The target was a short-chain dehydrogenase/reductase from a Porphyromonadaceae bacterium.

Target sequence: MIVSQQNIKNEKNSIHNRNKFRFRKIINISSSIGLSVDIPLSSVYAMSKFALEGLSEGVYYELKSQNIDIHLVEPGGFRSSLGANAFMIQPGKNSVYGEINECLNTYLESKATDIHCPHTDMEDIVKTVYKLATGEIDSFRNLVGGDAKEILDLRSNNSIEEYLQRIGSRFIR

Starting minibinder: MSVEEENMEAIRRILNGEDPEVDDPAVRKELESLRAMLKAHGAPVEASLVRVKEDGRYFAIIKS

Folding the sequences together gives this model.
Amino acid sequence: MIVSQQNIKNEKNSIHNRNKFRFRKIINISSSIGLSVDIPLSSVYAMSKFALEGLSEGVYYELKSQNIDIHLVEPGGFRSSLGANAFMIQPGKNSVYGEINECLNTYLESKATDIHCPHTDMEDIVKTVYKLATGEIDSFRNLVGGDAKEILDLRSNNSIEEYLQRIGSRFIR
Amino acid sequence: MSVEEENMEAIRRILNGEDPEVDDPAVRKELESLRAMLKAHGAPVEASLVRVKEDGRYFAIIKS
């Protein structure tokens, strides 16, 4: 155990006694995947975004007591610039995950080329952040993109078992 | 151009991964404090401060 009680005590004192910020608003850029996971091979990315959602909800009360507002923006996937590949699992062709990876790649290619698929534009994210910054909107969660809204609706209107089955049918043979 | 468009361009650059220079020493010190706090807690996130030019107030953008 490397963490000492002294280190823990010093961290707590630093956070609560000395770090009063003058900014009054925090806007966290999360993802729709932080609310519901709809693709395979994304578990590390999903974990980081779920954690950001939980952190934001968890500190809401402390920040509000200091007159700081906290907001989340949950974008869907970008049509032309793919999001999370640094955190995607990349199995080799001989992996036991080779087939599901091929299904994922086919799925992502079909979404990228389908002009009628809902998607998320960077400009809509920028606009949402600006509206939160100026106070035009004040909601805690802010989904951006028709794809993000569609997936959250699917998750919300079904049991987790039905959701997993429907999503899985896209990738599992 | 307009103040709104300038604010949105600043946000766009941060979302595209830019780390804009902070010329105001007081704002830079506040940003450094926020980054230090996040790092001390092991949060693998990046923080930026953006000024809303209409009222001069700042807000933080945090990305993971």

All structures and outcomes here were computed from predictions of the binding interface, and none was measured.

So here's the deal with M8Q: it was predicted to bind about as well as the starting design, which remained the baseline. In the binder's first helix, M8 lay against target V126, K127 and Y130. Glutamine kept V126 and Y130 but gave up K127, suggesting that this contact was dispensable and that a flexible polar side chain could stand in for methionine.

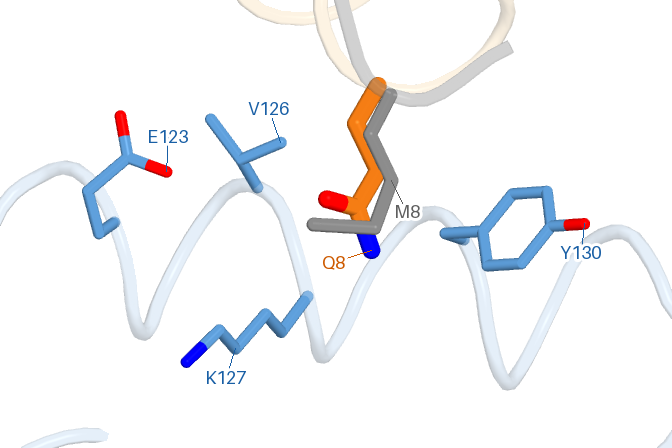
M8Q near target E123, V126, K127 and Y130, with the old side chain gray, the new one orange and target residues blue. Dashes in these pictures mark polar contacts in a single prediction; a bond that most other predictions lack is treated as absent in the text.

Versus the baseline, E30I was predicted to bind worse. Binder E30, in the second helix, touched target F21 and R22 and hydrogen-bonded to the backbone of R22 and F23. Isoleucine met target I8 and F23, but its side chain cannot form hydrogen bonds. That loss probably outweighed new contacts from binder M37 and L38 to target M1.

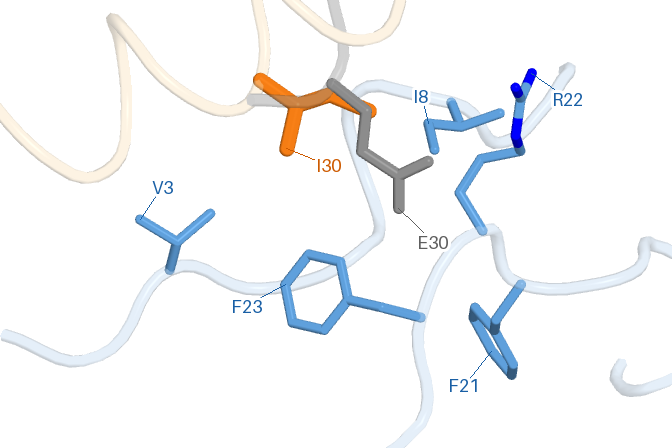
E30I with target I8, F21, R22 and F23.

L49M came next, and modelled binding held steady. Leucine and methionine at this position in the binder's first strand both rested on target F23. One medium-sized hydrophobic side chain apparently served as well as the other, and the baseline kept leucine.

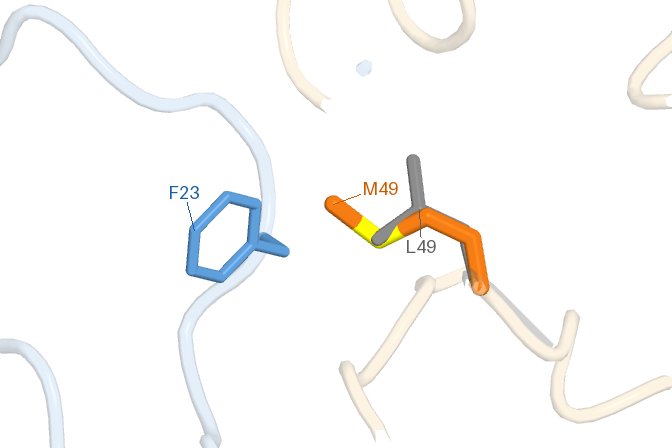
L49M beside target F23.

M8I+I11N against the baseline gave a large predicted advantage to the baseline. Binder M8 and I11 had together covered target V126, K127, V129 and Y130, whereas the new design could not be placed reliably on the target. Forcing a polar asparagine into a mostly hydrophobic patch was a plausible cause, but there were no trustworthy new contacts to examine, and neither substitution was tested alone.

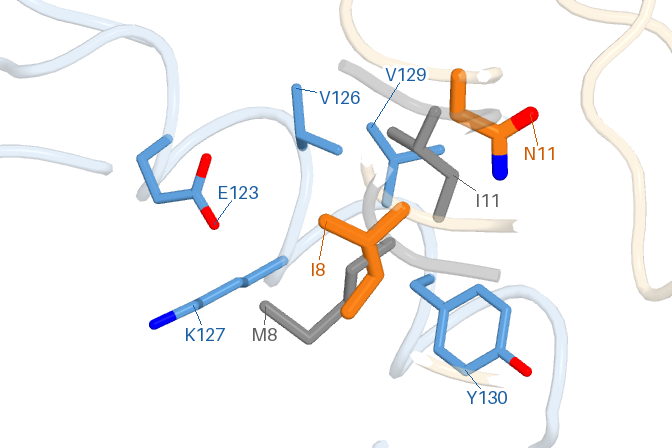
M8I+I11N with target V126, K127, V129 and Y130.

Under A60F, predicted affinity went down. Binder A60 sat in the second strand, pairing its backbone with target K25 and I27 while touching I26. Phenylalanine reached target F23 and kept the I27 hydrogen bond, but lost both the K25 bond and the I26 contact. The ring was probably too bulky to let the strands pair closely.

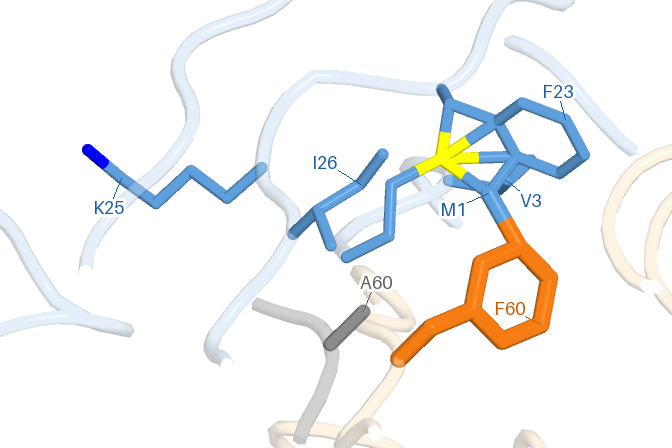
A60F with target F23, K25 and I26.

N7F+I62H came out as probably a much worse binder in the prediction. In the first helix, phenylalanine extended N7's contact with target Y130 to A133 and T134. In the second strand, I62 had lain against target I26 and N28 and formed backbone hydrogen bonds with I27 and I29; histidine instead touched target M1 and hydrogen-bonded to N28.

The binder also shifted. Its M37, H41 and A47 picked up target L63, V59 and I2, respectively, while its E30 and E54 lost hydrogen bonds to target R22 and Y130, and its F59 left target K25. Disrupted strand pairing seemed the likeliest cause, though the substitutions were not separated.

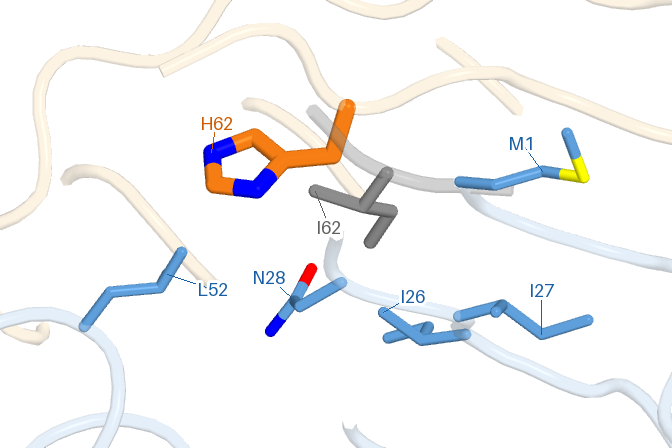
I62H with target M1, I26, I27 and N28.

With H41R+S64Q, the upshot was better predicted binding, and this design became the baseline. In the second helix, H41 had made no consistent contact, while arginine reached target L55. At the binder's C-terminus, glutamine kept serine's hydrogen bond to target K49, lay against that residue and added a bond to target S48. Both longer side chains seemed to bridge gaps, so the gain could have come from either or both.

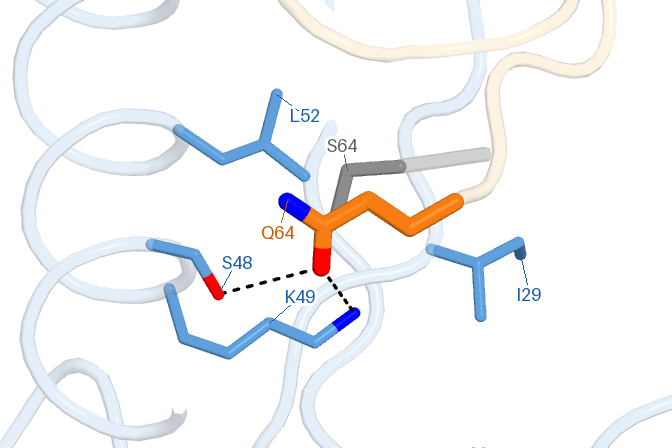
S64Q with target S48, K49 and L52.

Compared with that baseline, M37F was predicted to bind better, and it was carried forward. Methionine in this second-helix position had no stable partner on the target, whereas phenylalanine settled against target V59 and L63. A broad, rigid ring likely covered these hydrophobic helix residues more effectively than a flexible chain could.

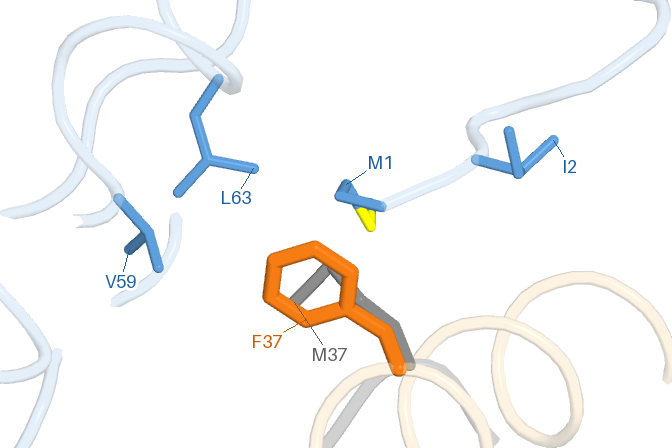
M37F with target V59 and L63.

Next was M8I+Q64S, and modelled binding dropped sharply. Isoleucine at binder position 8 kept target V126 and Y130 but lost K127. Serine retained the hydrogen bond to target K49 but gave up the packing that Q64 by then made against K49 and L52. Since M8Q had shed K127 harmlessly, the lost terminal packing or a poor fit of beta-branched isoleucine in the helix seemed more likely explanations.

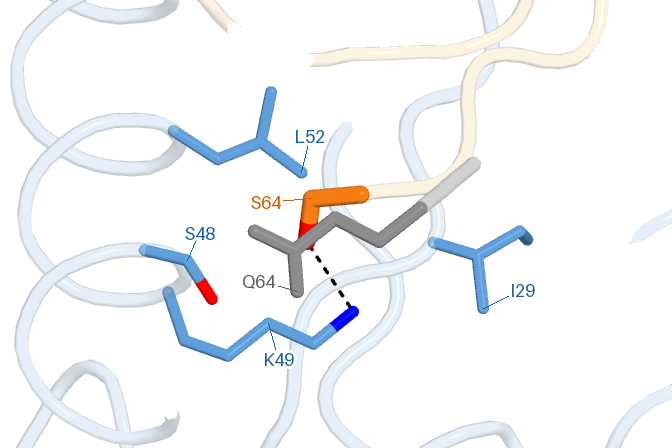
Q64S with target S48, K49 and L52.

N16H against the baseline was a predicted tie, and it was not kept. Both asparagine and histidine only grazed target M122 from the binder's first helix, so the position was probably too peripheral for this exchange to matter.

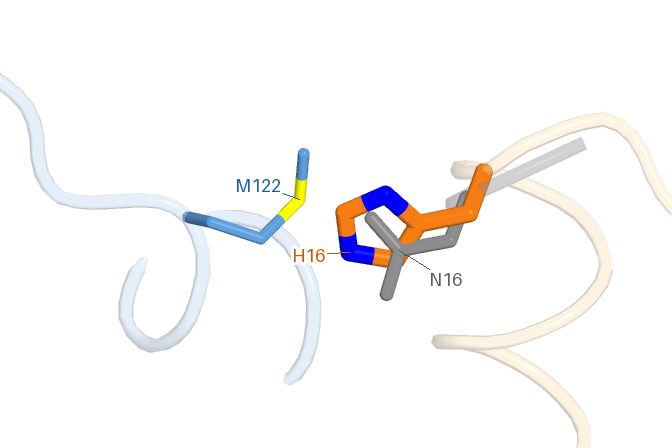
N16H beside target M122.

With E4K+Q64L, expected affinity fell a long way. Binder position 4, in the first helix, still touched target Y130 despite the reversed charge. At the C-terminus, leucine lay against target S48 and K49, but glutamine's hydrogen bond to K49 and its contact with L52 were gone. This fitted a preference for a long polar side chain at binder position 64, although E4K could also have contributed.

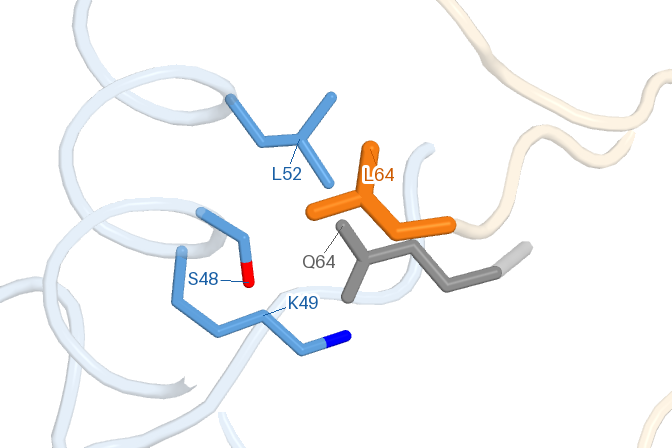
Q64L with target S48, K49 and L52.

The prediction marked E30M+L49K as probably a far weaker binder. Binder E30, which in this baseline simply rested on target F21 and R22, gave way to a methionine touching R22 and F23. Lysine at binder position 49 lost leucine's hold on target F23. Elsewhere, binder E54 and Q64 lost their hydrogen bonds to target Y130 and K49, and binder F59 left target V129. Replacing a hydrophobic strand residue with a charged one may have unsettled the wider interface, with the removal of the acid possibly adding to the cost.

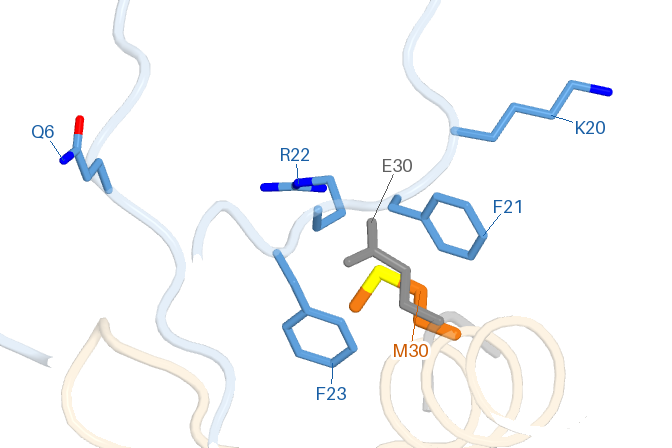
E30M with target F21, R22 and F23.

The story with L15F was weaker predicted binding. From the first helix, L15 nestled among target I29, M122, I125 and V126. Phenylalanine kept all of these and added V129, so the contacts alone did not explain the decline. The ring may have crowded a site that leucine already filled well.

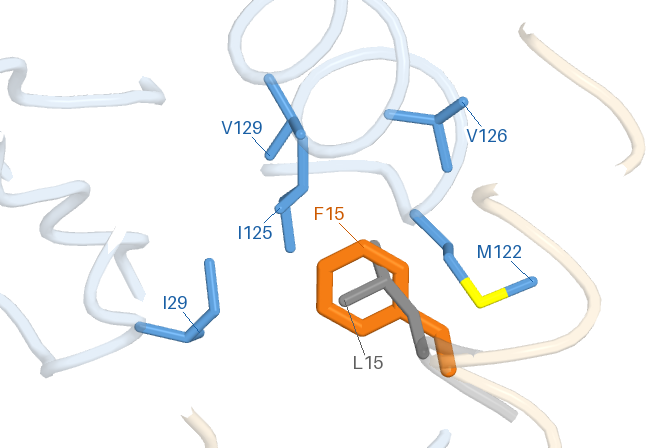
L15F with target I29, M122, I125, V126 and V129.

Relative to the baseline, F37M+E54K was computed to bind worse. Returning to methionine removed the packing against target V59 and L63, although binder R41 picked up V59. In a binder loop, lysine lost E54's hydrogen bond to target Y130. The earlier M37F result suggested that the missing ring accounted for at least part of the drop, leaving the share of E54K uncertain.

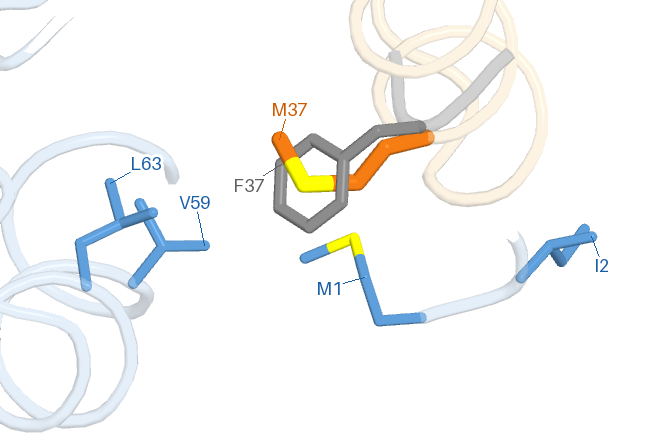
F37M with target V59 and L63.

E30D was tried next; modelled binding rose, and this became the baseline. Aspartate kept glutamate's contacts with target F21 and R22, added F23 and hydrogen-bonded to the R22 backbone, a bond that E30 had made at the start but no longer did. With the same charge on a chain one carbon shorter, it probably fitted this target loop more snugly and had less flexibility to lose.

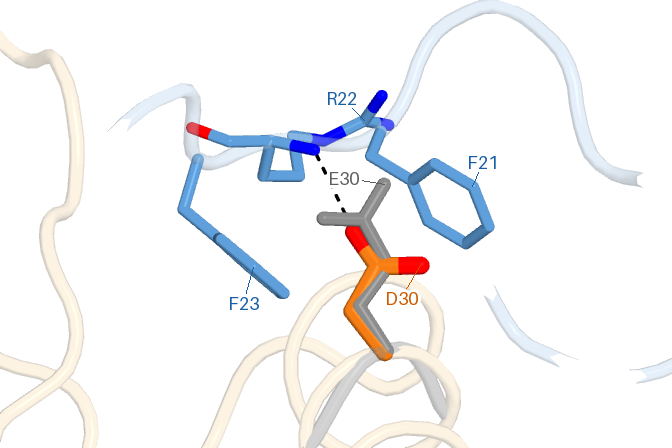
E30D with target F21, R22 and F23, the old binder superimposed on the new pose.

Between I62L and the baseline, predicted binding was a draw, so isoleucine stayed. Leucine preserved the second strand's contacts with target I26 and N28 and its backbone bonds to I27 and I29, which probably explained the tolerance. Binder A43 also gained target L55, and binder P44 and V45 gained target L52, without any clear benefit.

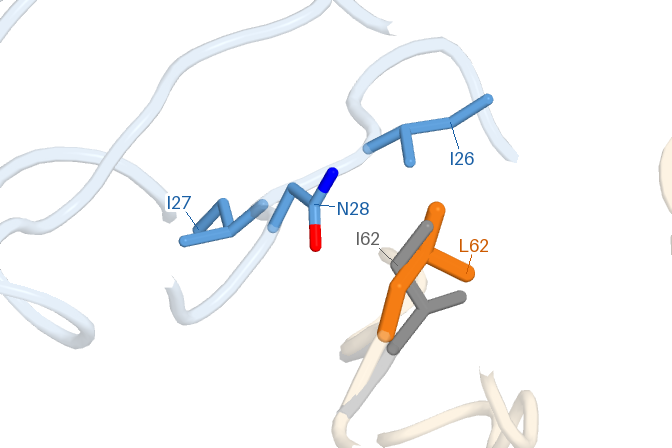
I62L with target I26, I27 and N28.

Under L49F+E54D, computed affinity declined. Phenylalanine in the first strand still met target F23, as leucine had, and binder L15 gained a contact with target V126. Aspartate, however, lost the loop's hydrogen bond to target Y130. Shortening the acid may have left it out of reach here, though a cost from the larger ring could not be excluded.

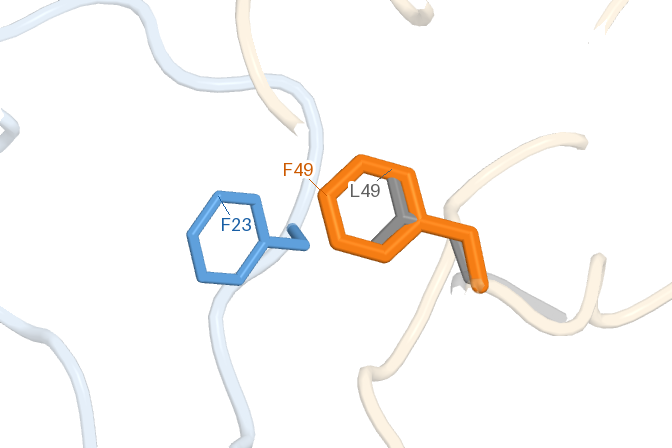
L49F beside target F23.

S33A registered as probably neutral for predicted binding and was not adopted. Serine in the second helix only brushed target I15 and R18, while alanine leaned on target F21. Trading the hydroxyl for a small hydrophobic contact apparently changed little.

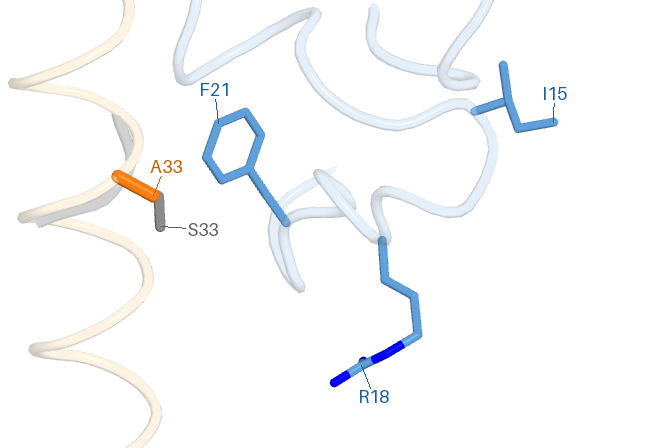
S33A with target I15, R18 and F21.

As for N7D, it was predicted to bind about the same, leaving the baseline unchanged. Asparagine and aspartate have similar shapes, and both sat against target Y130 from the first helix. That contact seemed indifferent to the added charge.

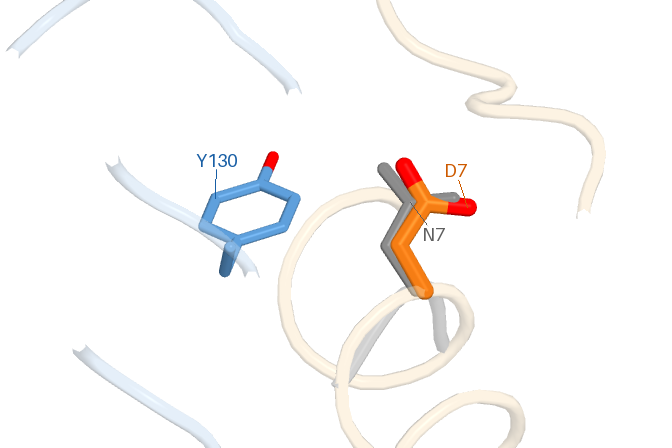
N7D beside target Y130.

The best design overall carried E30D+M37F+H41R+S64Q. It was predicted to bind far better than the starting minibinder, and its interface was modelled with confidence.

Final sequence: MSVEEENMEAIRRILNGEDPEVDDPAVRKDLESLRAFLKARGAPVEASLVRVKEDGRYFAIIKQ

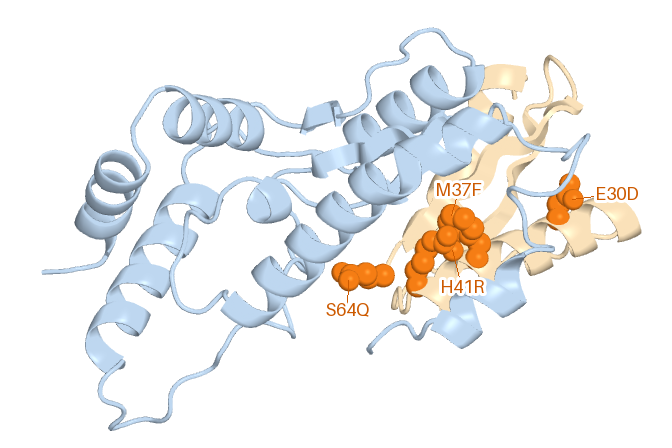
The whole final complex, with the target pale blue, the binder pale orange and the side chains changed by E30D+M37F+H41R+S64Q as orange spheres.

Taken together, the predictions favored a binder whose second strand paired with target K25, I27 and I29. That meant a small residue at binder position 60 and isoleucine or leucine at 62, with binder F59 and I61 supplying hydrophobic contacts alongside. In the first helix, the aliphatic I11 and L15 covered the target surface around I29, I125, V126 and V129, while binder R12 formed a salt bridge with target E123. Binder positions 12, 59 and 61 were never varied, so their importance was inferred from contacts alone.

In the second helix, the predictions favored a short acid at binder position 30 against the target's F21–F23 loop, and an aromatic ring at 37 against target I15, V59 and L63. They also favored binder R41 and Q64 as a pair. In the final complex, the arginine touched target L55 and formed a salt bridge with target E11, while the glutamine hydrogen-bonded to target S48 and K49 and rested on L52. Leucine or methionine suited binder position 49, and glutamate at 54 reached target Y130.

The predictions disfavored phenylalanine at binder positions 15 and 60, and isoleucine in place of the acid at 30. On the less certain evidence of paired substitutions, they also argued against polar or charged side chains at binder positions 11, 49 and 62, against shortening E54 or reversing its charge, and against a short or purely hydrophobic residue at 64.